Researcher: The target is a peptide-methionine (R)-S-oxide reductase from an unclassified Pseudoalteromonas: MKTCWTKHLTQEQKAVCEHGGTEYPHTGEYNNHFEKGVYACICCKLPLFDGDSKFKTGCGWPAFVKPFDNAVKYLVDETHGMKRTEVRCNKCDSHLGHVFDDGPTEEGTRYCINSICLSFDNYN

The starting nanobody, numbered sequentially along its chain, is: QVQLQESGGGLVQAGGSLRLSCTTSGLTFSEADASWFRQAPGEEREFVGAIDSDDSDTDYADSVKGRFTISRDNAKNTFYLQMNSLKTEDTAVYYCAATDFDPPNPAGSKIYWGQGTQVTVSS

Which site are we considering?

Modeller: Target strands carrying R84, H98, F100 and C112, and loops bearing T22 to H26, K56 to W61, H80, M82 and D102 to E106. All complexes here are modelled, and every binding outcome is a prediction drawn from them. Each mutant is compared with the template, the best design so far. The starting nanobody has no reliable pose.

Researcher: What does D33Y do in the binder's CDR1?

Modeller: Predicted binding is reduced. An aromatic ring replaces a small acid, but neither version docks convincingly, so contacts offer no explanation.

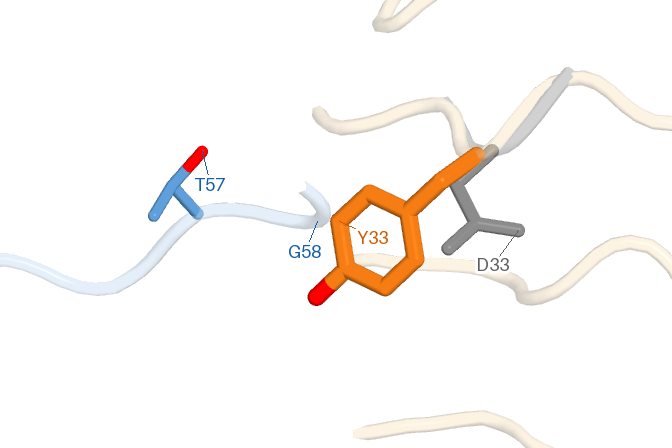
D33Y near target T57 and G58, with the old binder overlaid on the new pose; old side chains are gray, new ones orange and target residues blue. The close-ups each come from a single predicted structure, whose polar contacts are dashed; the text follows the consensus of the predictions, so the two can differ.

Researcher: How about D57G in CDR2, with D102N and G108L in CDR3?

Modeller: The predicted effect is negative. Two acids go and a hydrophobic side chain arrives, yet the pose stays uncertain and no single substitution can be blamed.

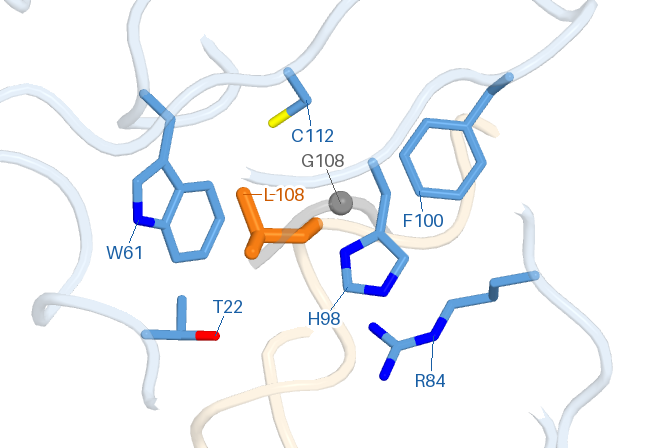
G108L with target T22, W61, R84, H98, F100 and C112.

Researcher: And A107R in CDR3?

Modeller: It is predicted to be harmful. With a long, positive side chain in place of a methyl group, there is still no dependable pose to interpret.

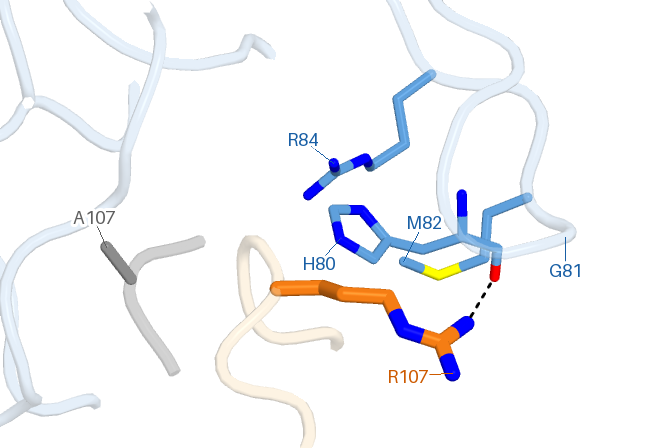
A107R near target H80, M82 and R84, with the old binder overlaid.

Researcher: What about T99L and S109M, both in CDR3?

Modeller: They are expected to reduce affinity. Trading two hydroxyl-bearing residues for larger hydrophobic ones leaves the docking unresolved. The starting design remains the template.

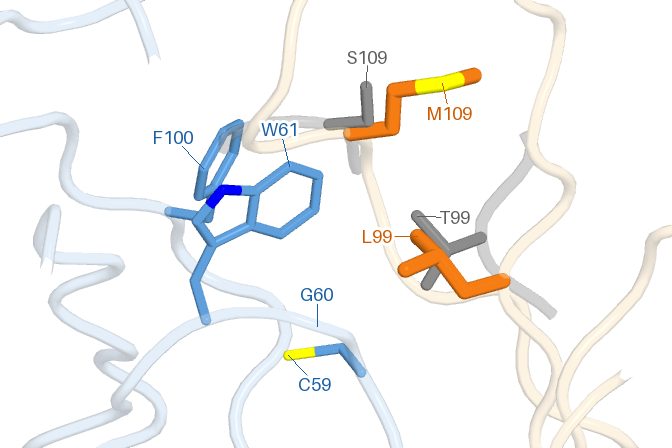
T99L and S109M with target C59, W61 and F100.

Researcher: What happens with F101M in CDR3?

Modeller: Predicted binding is improved. Where the phenylalanine version had no settled placement, M101 rests against target W61. A flexible methionine may fit against that indole more easily than a rigid ring. This mutant becomes the template.

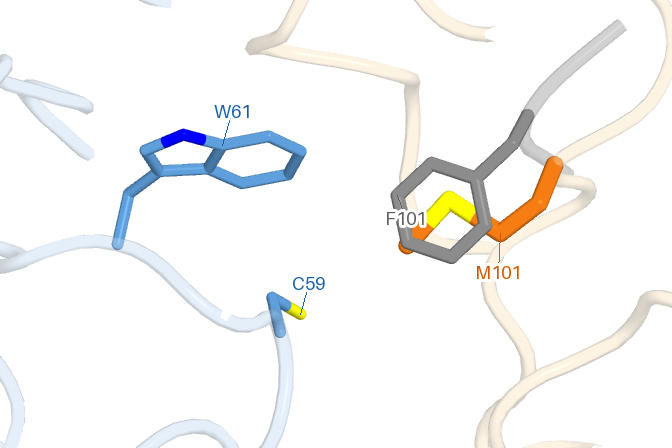
F101M with target C59 and W61.

Researcher: And reversing a CDR2 charge with D52R?

Modeller: The predicted effect is positive, and R52 is carried forward. Aspartate only grazed target H26, whereas arginine packs against it. Its reach and flat guanidinium group plausibly suit the histidine ring.

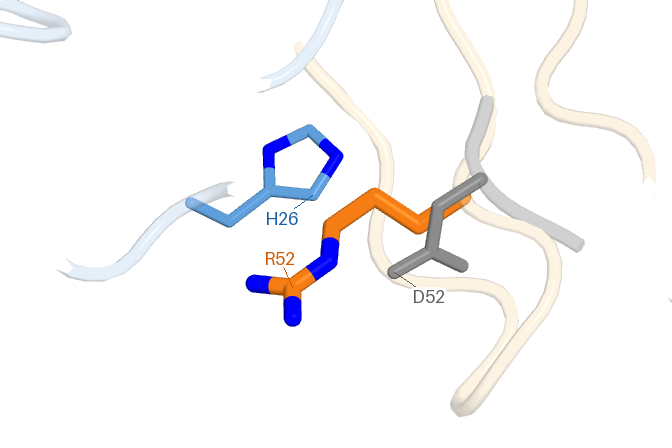
D52R with target H26.

Researcher: What about lengthening a nearby acid with D54E?

Modeller: Predicted binding is essentially unchanged. D54 had no lasting contact, and glutamate just brushes target Y24. Binder T99 also settles against target C59, without evident benefit. The template stays.

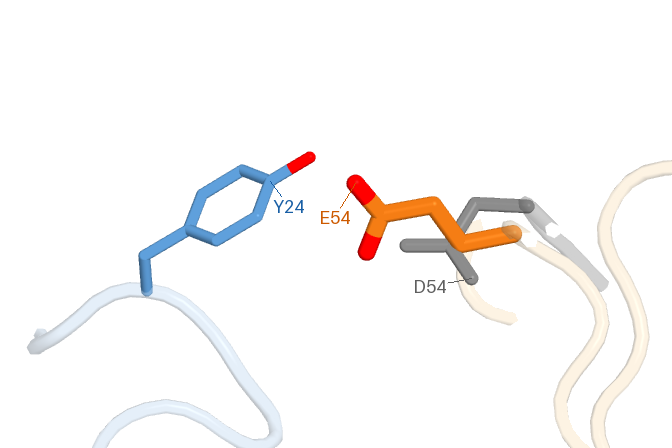
D54E with target Y24.

Researcher: Suppose D54E is combined with P103Y in CDR3?

Modeller: The pair is predicted to be harmless, though no real gain. E54 again skims target Y24, and Y103 packs against that residue where proline made no regular contact. Why the added packing brings nothing is unclear. Neither substitution is kept.

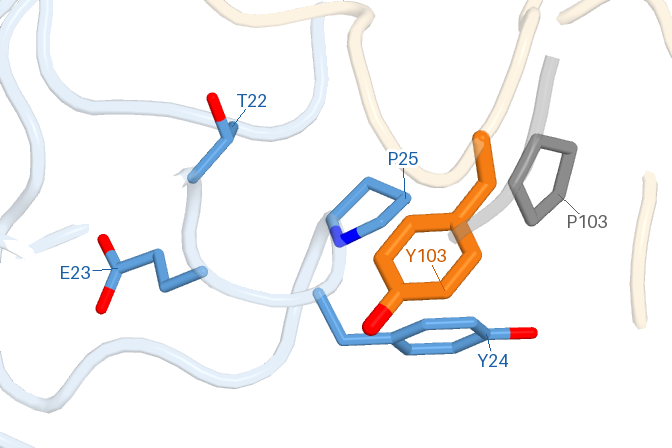
P103Y with target T22, E23, Y24 and P25.

Researcher: How does D33N fare with G108F and K110R in CDR3?

Modeller: Together they are expected to enhance affinity, and all three enter the template. G108 only grazed target R84. F108 nestles among target T22, W61, G97, H98, F100, C112, I113 and N114, and its backbone hydrogen-bonds to R84. Binder R110 packs on target F100 and forms a salt bridge with target D101, where lysine made only glancing contacts. N33 keeps the aspartate's hydrogen bond to target H26, while binder P106 leaves target T22. Filling an aromatic-lined pocket looks the likeliest cause, but this mutant cannot separate the three.

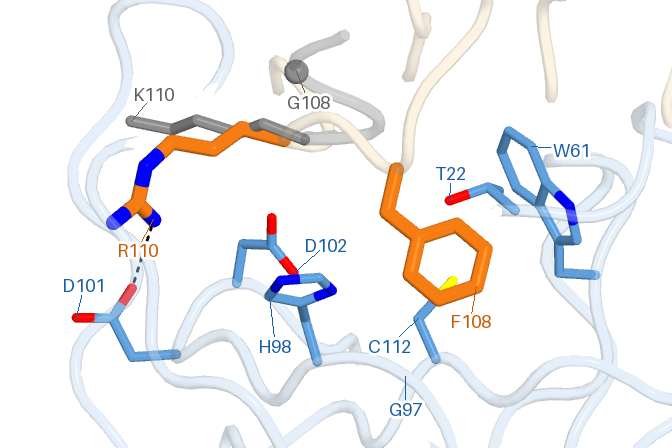
G108F and K110R with target T22, W61, H98, D101 and C112, with the old binder overlaid.

Researcher: What does R52L do?

Modeller: It is predicted to be harmful, so arginine stays. Leucine still lies against target H26, but binder F108 loses its backbone bond to target R84 and its contact with I113. Binder N105 and A107 pick up target H80 and T22, respectively. I infer that CDR3 shifts into a poorer seat.

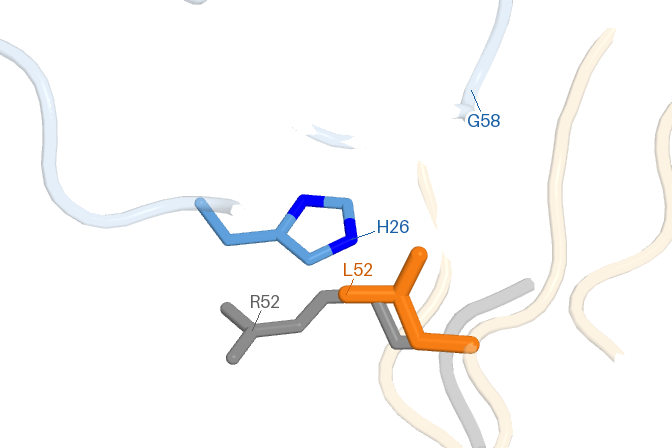
R52L with target H26 and G58.

Researcher: And P103Y alone, on the current template?

Modeller: Predicted binding is improved, and Y103 is adopted. Tyrosine packs against target Y24, supplying a ring-to-ring contact that proline lacked. Binder P106 also gains target W61, and binder S109 gains target M82. The earlier neutral result included D54E and used another template, so either difference could matter.

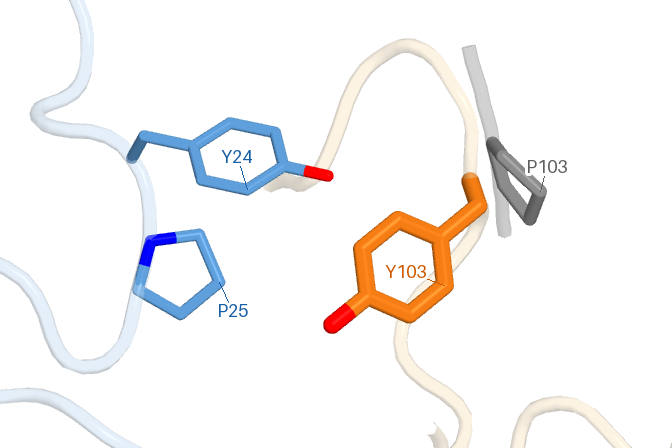
P103Y with target Y24 and P25.

Researcher: What about D54E together with P106V in CDR3?

Modeller: The predicted effect is negative, and the template stands. E54 now packs against target Y24 and hydrogen-bonds to it, and Y103 gains contacts with target T22 and E23. However, P106 lay against target Y24, P25 and W61, while valine meets only M82. Binder A107, F108 and S109 lose target H80, I113 and M82, respectively.

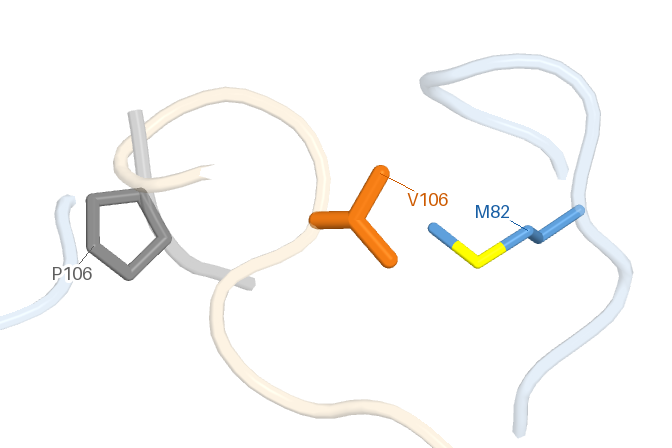
P106V with target M82, with the old binder overlaid.

Researcher: How about R52Q, Y103R and F108Y together?

Modeller: Predicted binding is sharply reduced, so none is kept. The template had R52 on target H26, Y103 on target Y24 and F108 in the pocket, but this mutant has no trustworthy pose. Burying a hydroxyl at 108 might be costly, though any of the three could be responsible.

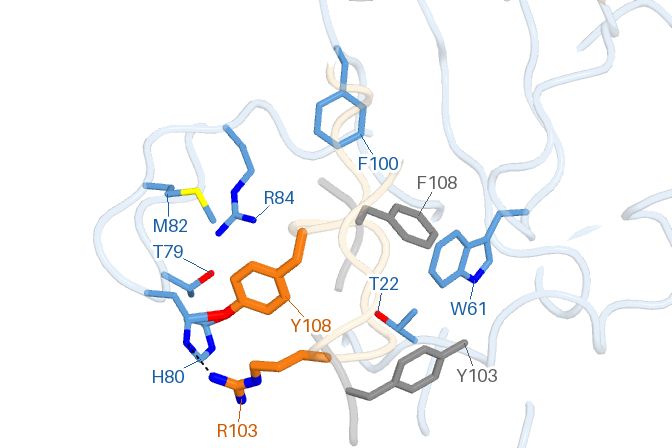
F108Y and Y103R with target T22, W61, H80, M82, R84 and F100.

Researcher: What does P106V do by itself?

Modeller: It is expected to reduce affinity, and proline stays. Valine again trades target Y24, P25 and W61 for M82. Binder M101, A107 and S109 lose target P25, H80 and M82, respectively, although Y103 gains hydrogen bonds to the target backbone at T22 and Y24. Proline probably both shapes the loop and fits against the aromatic rings.

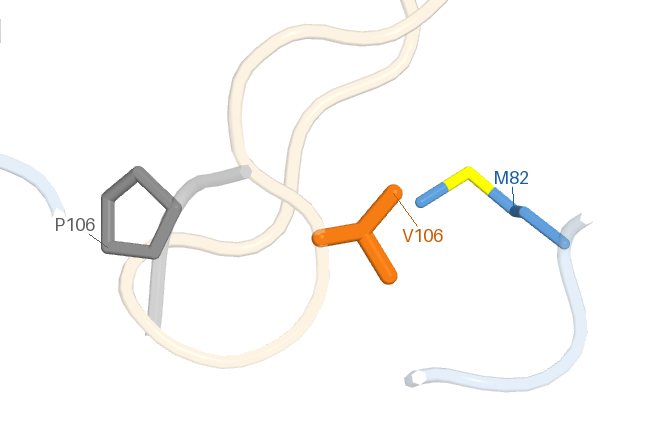
P106V as a single substitution, with target M82 and the old binder overlaid.

Researcher: And T99V with A107V?

Modeller: These are predicted to be helpful, and the mutant becomes the template. T99 hardly reached target C59, while the similarly shaped but nonpolar valine packs against it. V107 keeps alanine's contact with target H80 using a larger side chain, and binder S109 loses target M82. Snugger hydrophobic packing may explain the gain, though neither substitution is isolated.

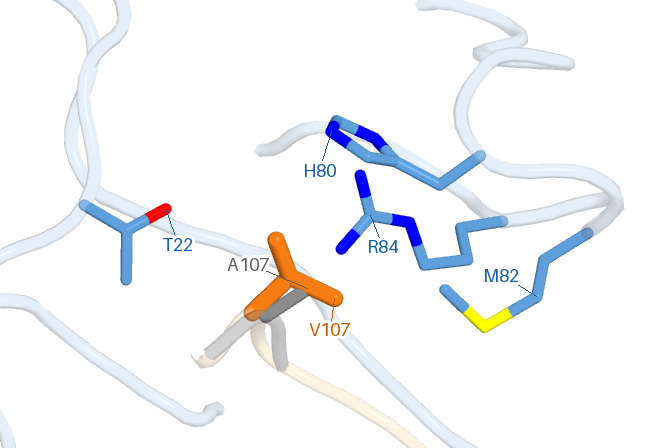
A107V with target T22, H80, M82 and R84.

Researcher: What about R52Y?

Modeller: The predicted effect is strongly negative, and arginine is retained. Tyrosine keeps the contact with target H26 and adds G58, and binder R110 makes a salt bridge with target D101. Those contacts do not account for the drop.

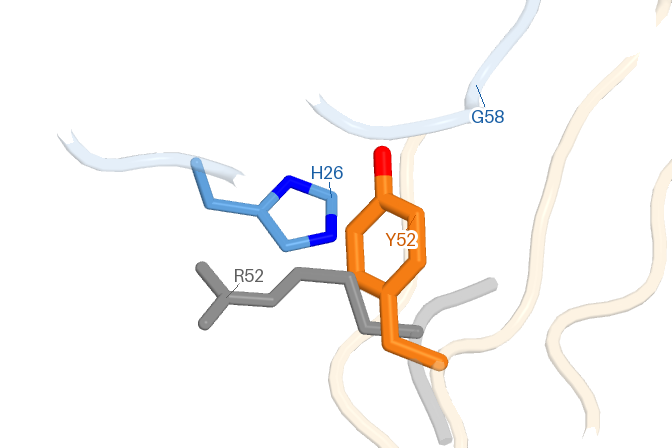
R52Y with target H26 and G58.

Researcher: Which design is best overall?

Modeller: The one carrying D33N, D52R, T99V, F101M, P103Y, A107V, G108F and K110R. Its predicted binding is greatly improved over the start, and its interface is modelled with confidence. The sequence is: QVQLQESGGGLVQAGGSLRLSCTTSGLTFSEANASWFRQAPGEEREFVGAIRSDDSDTDYADSVKGRFTISRDNAKNTFYLQMNSLKTEDTAVYYCAAVDMDYPNPVFSRIYWGQGTQVTVSS

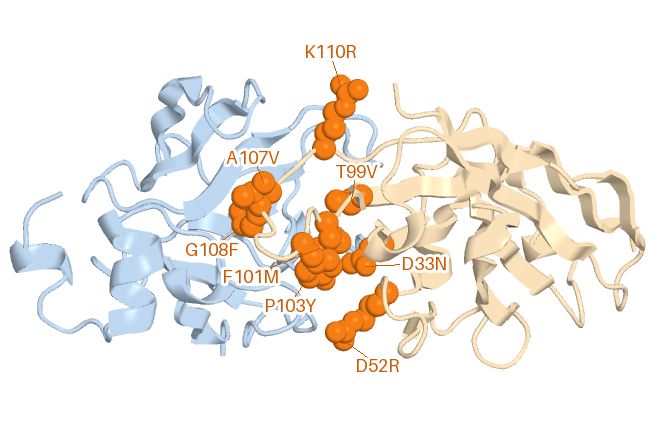
The whole final complex, with the target pale blue, the binder pale orange and side chains that differ from the start as orange spheres.

Researcher: So what does this target want from a binder?

Modeller: The predictions favor a largely hydrophobic CDR3. Phenylalanine at binder 108 fills the pocket around target W61, H98 and F100. Methionine at 101 and proline at 106 cover target P25 and W61, and tyrosine at 103 meets target Y24. Valines at 99 and 107 rest on target C59 and H80. The support for 99, 107 and 108 comes only from combined substitutions.

Around this core, the models favor arginine at binder 52 against target H26, with N33 hydrogen-bonding to that histidine and the G58 backbone. Binder D59 forms a salt bridge with target K56, and I111 and W113 hydrogen-bond to the backbone of target D102. Framework F37, R45 and W113 pack on target P104, and F47 on target K56 and T57.

The predictions argue against leucine or tyrosine at binder 52, valine at 106, and changing 52, 103 and 108 together to glutamine, arginine and tyrosine. Glutamate at 54 shows no predicted benefit, and extra contacts alone do not guarantee better predicted binding.